User: The target is an ArsR family transcriptional regulator from Staphylococcaceae, possibly just one domain of it: MEIKTCDIESVDADKVSRVKESMDADAVGKVAAIFKALGEVNRTRIVKALSLEESLCVCDIATIIDATIATTSHHLRSLHGQGIIKSRKEGKMVYYSLDDDHIRQIVSMAFLHQEELTDHDE
The starting design is a 67-residue minibinder: SDDDDDDDDDEKYDKAAAALKKLAKENGLSDDDEYIAQLLMALEEAGIDFEKPPEDVLLAIYKQVVN

Folding the sequences together gives this model.
């Protein structure tokens, strides 16, 4: 009698092998880092604000998310380090924006999806 | 109990900002929030301890931030 563990019986070995061979491990790691950076409430608030305005300075962002300049600066550095936002210096001011339109679309879709979940009972 | 509080991270940065503002004033430098924000980001990127940055390193980074 051939009794397999859950992972053996739940797995189509040929299908799994094809997916693994097609997996871009480097890209997966970079995408996971994006979701990890977005997995914090203040950073989510920041990227939402930047999806609504072309660019914002640190003081505007801090006011919008109701946080201190210091906390806001830390979150901006984290998002910038992951390539989620970009910066532009004009004199003493630094302006932040979403890195590209794909990040804007990801943020927009996440909020749309969450809205659909709250309307699910209808 | 002490290990469960993520709010300590926010307090850390607030204390650092206050200390940097004080240090900037003591050296005759602006404590404008925009400059302090940029200074905090530069120190964090460099891995420098916010509470104990060497004063000459801080002043050098501050001058780069202003420019």
Where is the site?

Expert: It spans the target's helical residues R43, V58, C59, I69 to T71 and S73 to R77, strand residues K89, M93, V94 and Y96, and loop residues E40, C57, T68 and K92. Every structure and outcome here comes from prediction, and none is measured. Each round mutates the parent, the best design so far, and is compared with it.

User: What does D14→E + S30→D do?

Expert: Predicted affinity is higher, and this becomes the parent. The start has no reliable pose, but now E14, in the binder's first helix, hydrogen-bonds to and rests against target T68, plausibly thanks to its longer reach. Binder D30, in a loop, makes no lasting contact yet. Neither mutation can be credited alone.

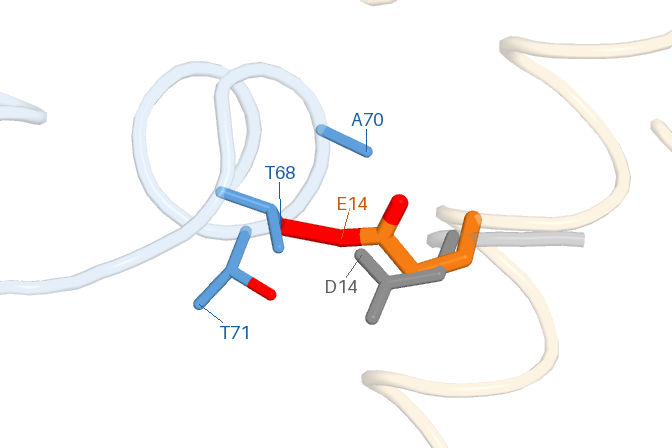
D14→E near target T68, A70 and T71, with the old side chain gray, the new one orange and target residues blue. These views use one predicted model apiece and draw its polar contacts as dashes; the discussion ignores those that don't recur across predictions.

User: Next, E34→D + N67→Q?

Expert: Predicted affinity is lower, and no dependable pose emerges. In the parent, E34 of the second helix lies against target M93, while the binder's terminal N67 only grazes target K89. Aspartate may be too short to keep that packing.

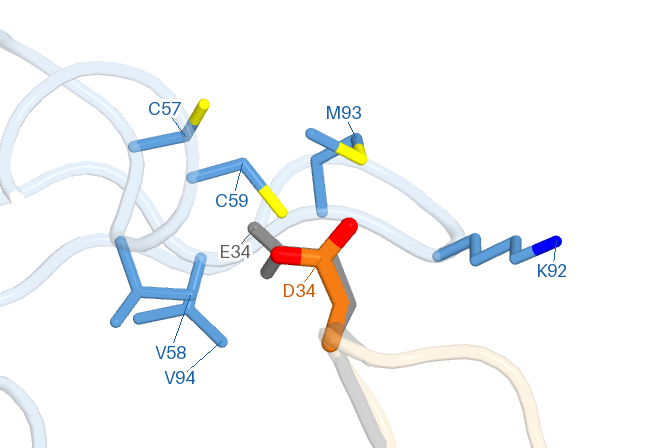
E34→D near target K92, M93 and V94.

User: And E34→F + E44→Q?

Expert: Predicted affinity is much lower, again without a clear pose. The parent's E44, also in the second helix, hydrogen-bonds to target H74 and forms a salt bridge with target R77, which neutral glutamine cannot do. A rigid ring may also fit poorly beside target M93.

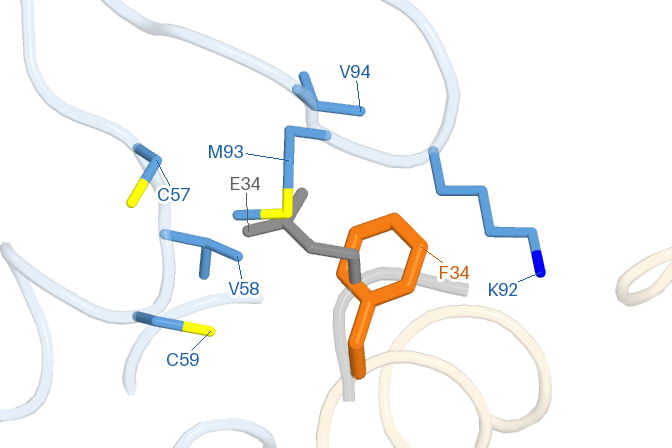
E34→F near target C59, M93 and V94.

User: What about D9→M + D10→I + E44→D?

Expert: This gives much higher predicted affinity, and all three carry forward. In the first helix, M9 packs on target H74, where D9 had no stable contact. I10 gives up a hydrogen bond to target T71 but covers both T71 and H74. Nonpolar side chains probably suit that ring and methyl group better than clustered acids do.

Binder D44 still touches target R77, without the salt bridge or the bond to H74. Binder Y13 also loses its bond to H74, while binder D6 gains one. Binder Y13 and E14 add packing on target S73 and A70, respectively.

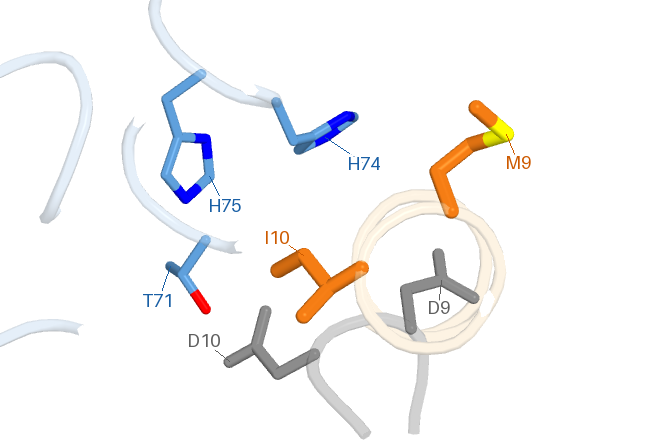
D9→M + D10→I near target T71, H74 and H75.

User: How does D32→S + L39→A fare?

Expert: Predicted affinity is higher, making this the new parent. In the loop before the binder's second helix, S32 hydrogen-bonds to target K92, where aspartate had no regular partner. That bond may explain the gain, though binder position 39, off the interface with either side chain, could act indirectly.

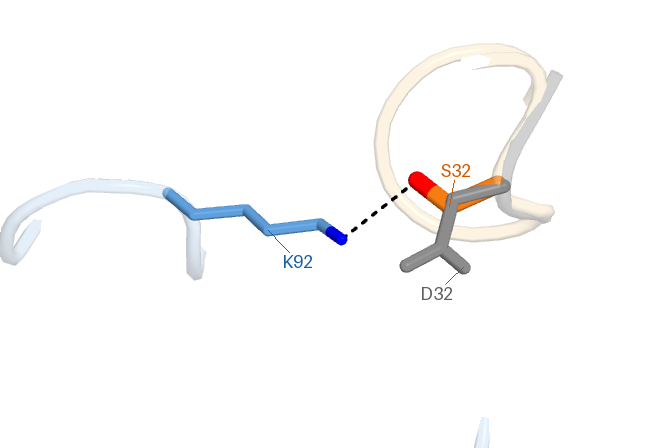
D32→S near target K92.

User: Then D2→P + E55→D?

Expert: Predicted affinity is essentially unchanged, so the parent stays. Neither position, one in the binder's opening tail and one in its third helix, holds on to the target before or after.

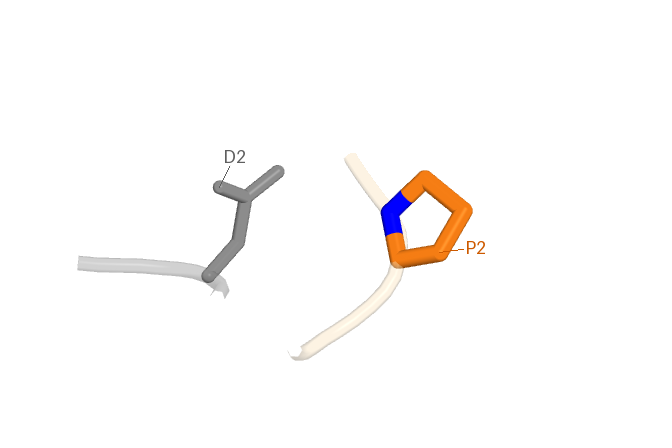
D2→P, with the old binder overlaid on the new pose and no target residue close enough to draw.

User: What comes of E51→D + V65→I?

Expert: There is no real change in predicted affinity, and neither is kept. Binder loop position 51 stays off the target, and I65, in the third helix, merely brushes target K89, as valine did. Binder Q38 loses its hydrogen bond to K89, suggesting that bond is dispensable.

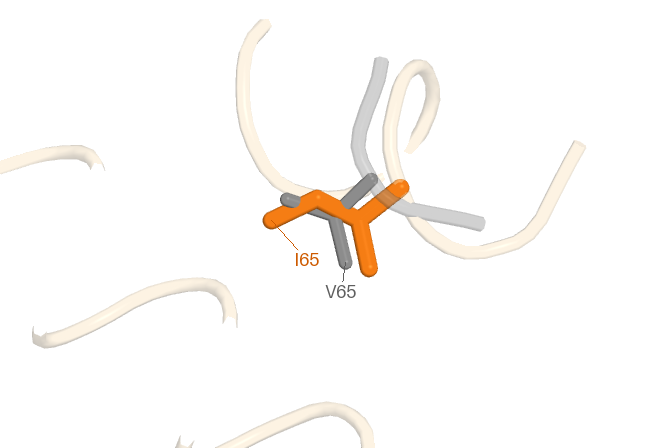
V65→I, with no target residue close enough to draw.

User: And E14→D + D44→E?

Expert: Predicted affinity is lower. Binder D14 keeps its contact with target A70 but loses both packing and hydrogen bonding at T68. Binder E44 leans on target R77 as aspartate did, without regaining the salt bridge. The shorter reach at 14 is the likelier cause, in keeping with the first round.

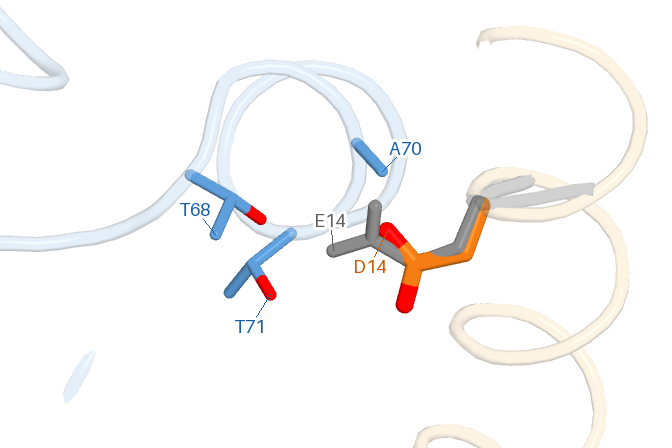
E14→D near target T68, A70 and T71.

User: What happens with Y13→Q + N67→D?

Expert: The result is much lower predicted affinity. Binder Y13 spreads across target A70, S73 and H74, whereas glutamine offers only a hydrogen bond to H74. Binder D67 loses a faint touch on target K89. Elsewhere, binder L40 gains packing on target A70, but binder M41 leaves target S73 and binder Q38 drops its K89 bond. Losing the broad aromatic surface probably matters most.

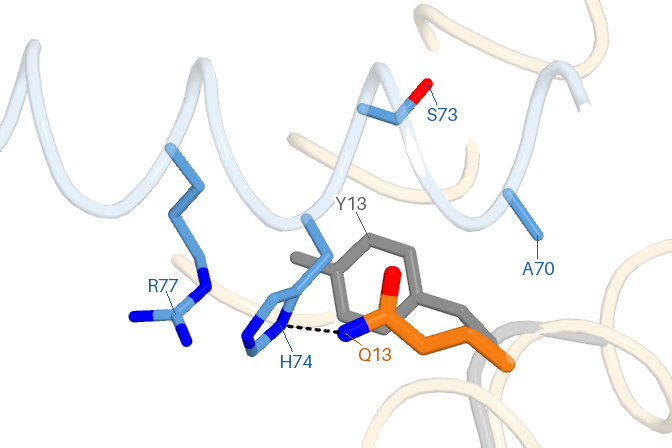
Y13→Q near target A70, S73 and H74.

User: How about D3→E + Q38→M?

Expert: Predicted affinity is lower than the parent's. In the second helix, Q38 hydrogen-bonds to target K89 and the backbone of K92, and packs on V94. Methionine keeps only the packing, having no amide to make those bonds. Binder E34 also switches its hydrogen bond from the backbone of target V94 to that of C59. In the tail, position 3 loses only a marginal contact with target E40, so I suspect the disturbed strand contacts.

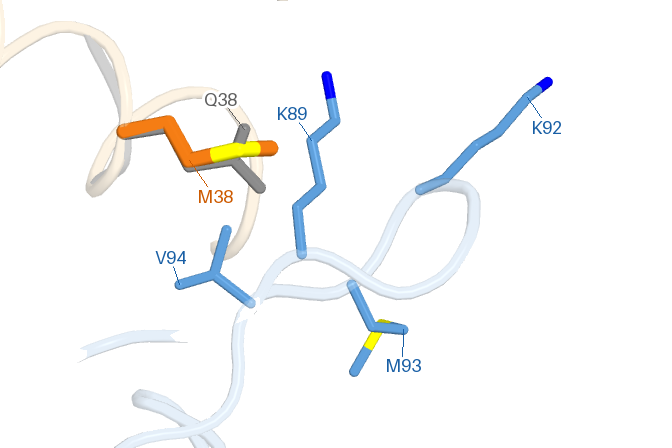
Q38→M near target K89, K92 and V94.

User: Next is D30→E + D33→S + A37→I.

Expert: Predicted affinity is far lower. The parent's D30 by now forms a salt bridge with target K92, which E30 loses. In the second helix, D33 packs on target I69, while serine just skims C59. Binder I37 adds target I69 to alanine's contact with V58, yet binder E14 leaves target T68 and binder E34 loses its V94 bond. Extra bulk may displace the binder, though any of the three mutations could contribute.

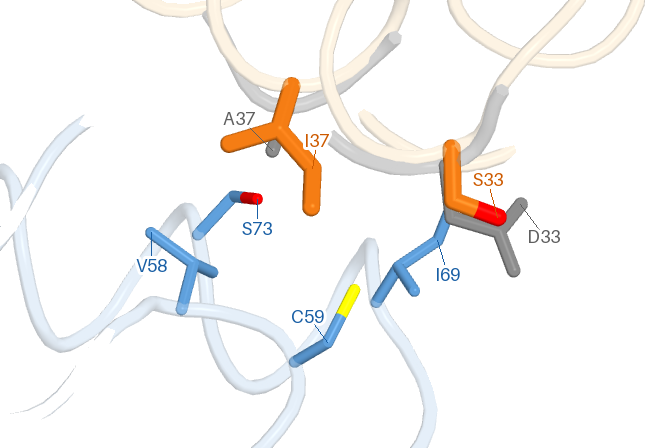
A37→I + D33→S near target V58, C59 and I69.

User: What does S1→G + A46→K do?

Expert: Predicted affinity stays about level, and the parent stands. Neither the binder's first residue nor position 46, in the second helix, engages the target with either side chain.

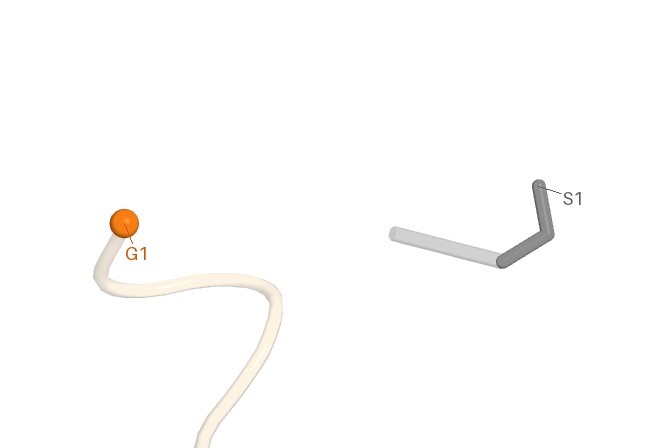
S1→G, with the old binder overlaid on the new pose and no target residue near enough to show.

User: And A37→M + E45→D + N67→Y?

Expert: Much lower predicted affinity follows. Binder M37 reaches target I69, A70 and S73 instead of V58. The shorter D45, in the second helix, nearly loses its packing on target R77, and binder Y67 grazes target K92 instead of K89. Again binder E14 leaves target T68, and binder E34 moves from target V94 toward C57 and C59. Enlarging position 37 may be trading established contacts for poorer ones.

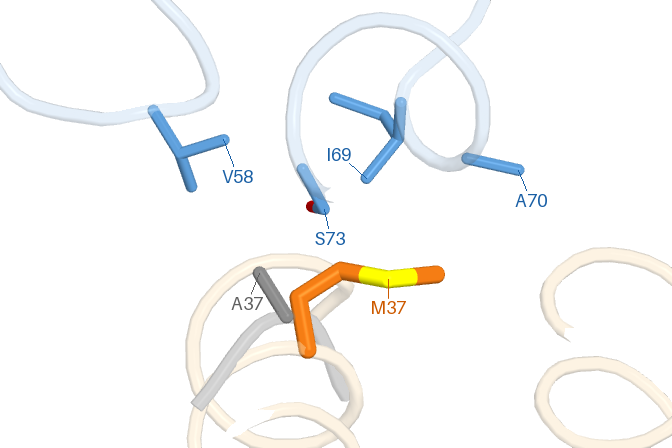
A37→M near target V58, I69, A70 and S73.

User: What about A46→K + V65→I?

Expert: Predicted affinity is about the same, so neither carries forward. Binder K46 finds no partner, and binder I65 remains at the fringe of target K89. Binder Q38 again loses its K89 bond at no evident cost.

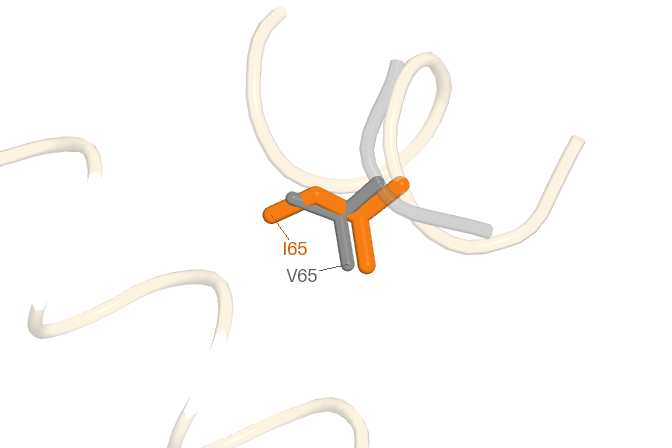
V65→I, with no target residue near enough to show.

User: Then D3→K + E34→I + A37→Q?

Expert: Predicted affinity is far lower. Binder I34 keeps target M93 but loses packing on K92, and its side chain cannot hydrogen-bond to the V94 backbone. Binder Q37 adds packing on target I69 and a bond to Y96, while binder M41 loses both S73 and Y96, perhaps crowded out. Binder Q38's bond to target K89 and position 3's slight touch on target E40 also disappear.

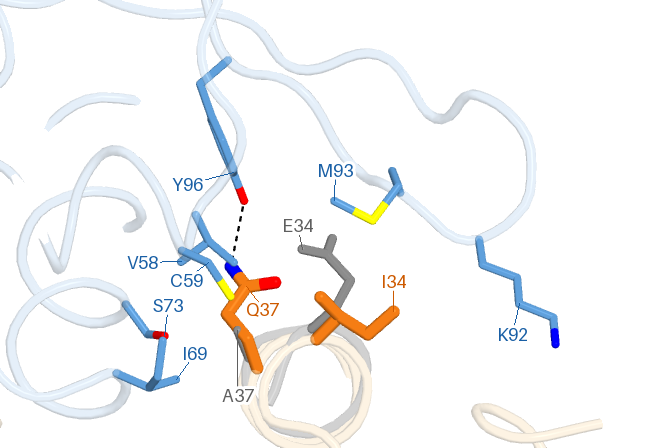
E34→I + A37→Q near target V58, I69, M93 and Y96.

User: How does E14→Q + Q38→H do?

Expert: It has lower predicted affinity. Binder Q14 retains target A70 but not T68, so length alone seems insufficient there, and the carboxylate may matter. Binder H38 keeps its contacts with target V94 and the K92 backbone, and packs on K89 rather than bonding to it. However, binder E34 again swaps target V94 for C59, and binder M41 leaves target S73. Either mutation could be responsible.

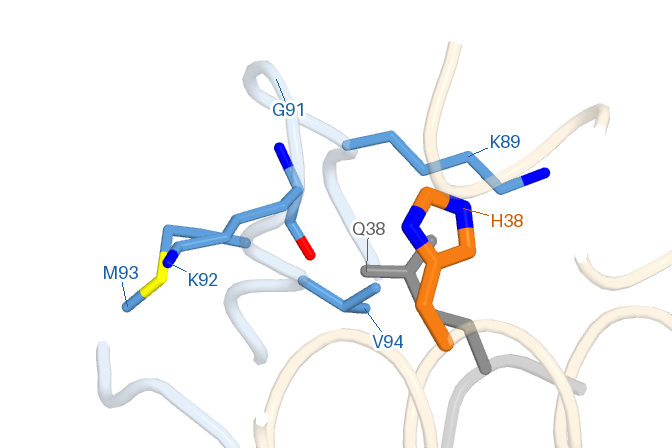
Q38→H near target K89, K92 and V94.

User: And A37→W + L40→Y + D44→E?

Expert: Predicted affinity is much lower, and the pose becomes uncertain. In the parent's second helix, A37 sits against target V58, L40 lightly touches target A70 and S73, and D44 meets target R77. Two large rings may simply not fit, but without a pose that remains a guess.

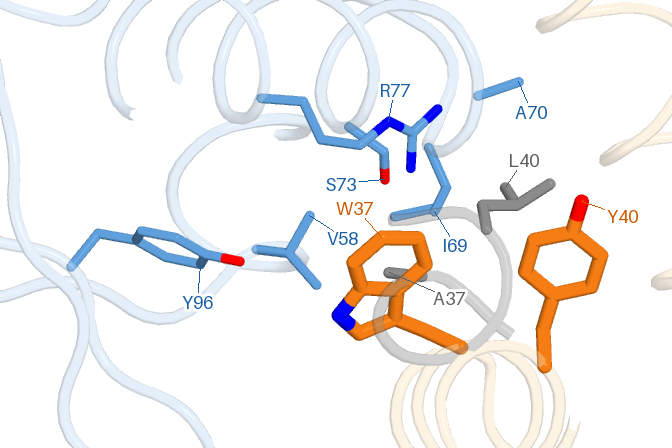
A37→W + L40→Y near target V58, I69, A70 and S73.

User: Which design is best overall?

Expert: The parent from round five, with much higher predicted affinity than the start and a confidently modelled interface. It carries D9→M + D10→I + D14→E + S30→D + D32→S + L39→A + E44→D.

Its sequence is: SDDDDDDDMIEKYEKAAAALKKLAKENGLDDSDEYIAQALMALDEAGIDFEKPPEDVLLAIYKQVVN

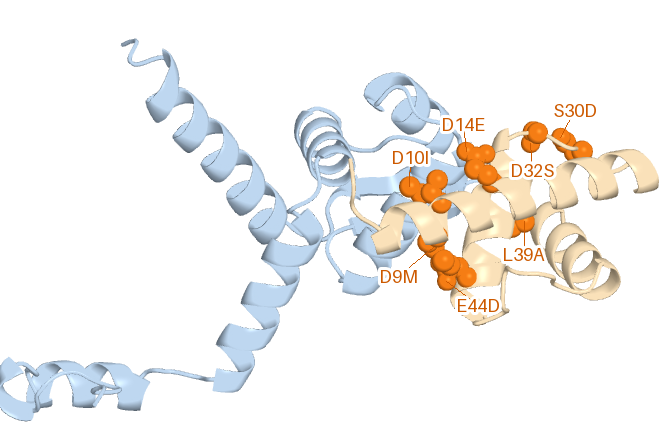
The whole final complex, with the target pale blue, the binder pale orange and side chains that differ from the start as orange spheres.

User: So what does this target want from a binder?

Expert: The predictions favor two helices and the loop leading into the second, though no mutation is tested alone. On the first helix, they favor nonpolar M9 and I10 and aromatic Y13 over target A70, T71, S73 and H74. Glutamate at 14 reaches target T68, and binder D6 pairs with target R43 and H74 despite the like charge of nearby E40. In the loop, acidic D30 and small, polar S32 hold target K92.

On the second helix, the predictions favor E34 and Q38 bonding to the target backbone at V94 and K92, and a small alanine at 37 against target V58. Binder D33 packs on target I69, Y35 on K92, and M41 on S73, R77 and Y96, with the acids at 44 and 45 also against R77.

Avoid enlarging 37, removing the ring at 13, or replacing E14, E34 or Q38: every round that does so has lower predicted affinity, even when new contacts appear. The mutations tried at binder positions 1, 2, 46, 51, 55 and 65 make little predicted difference.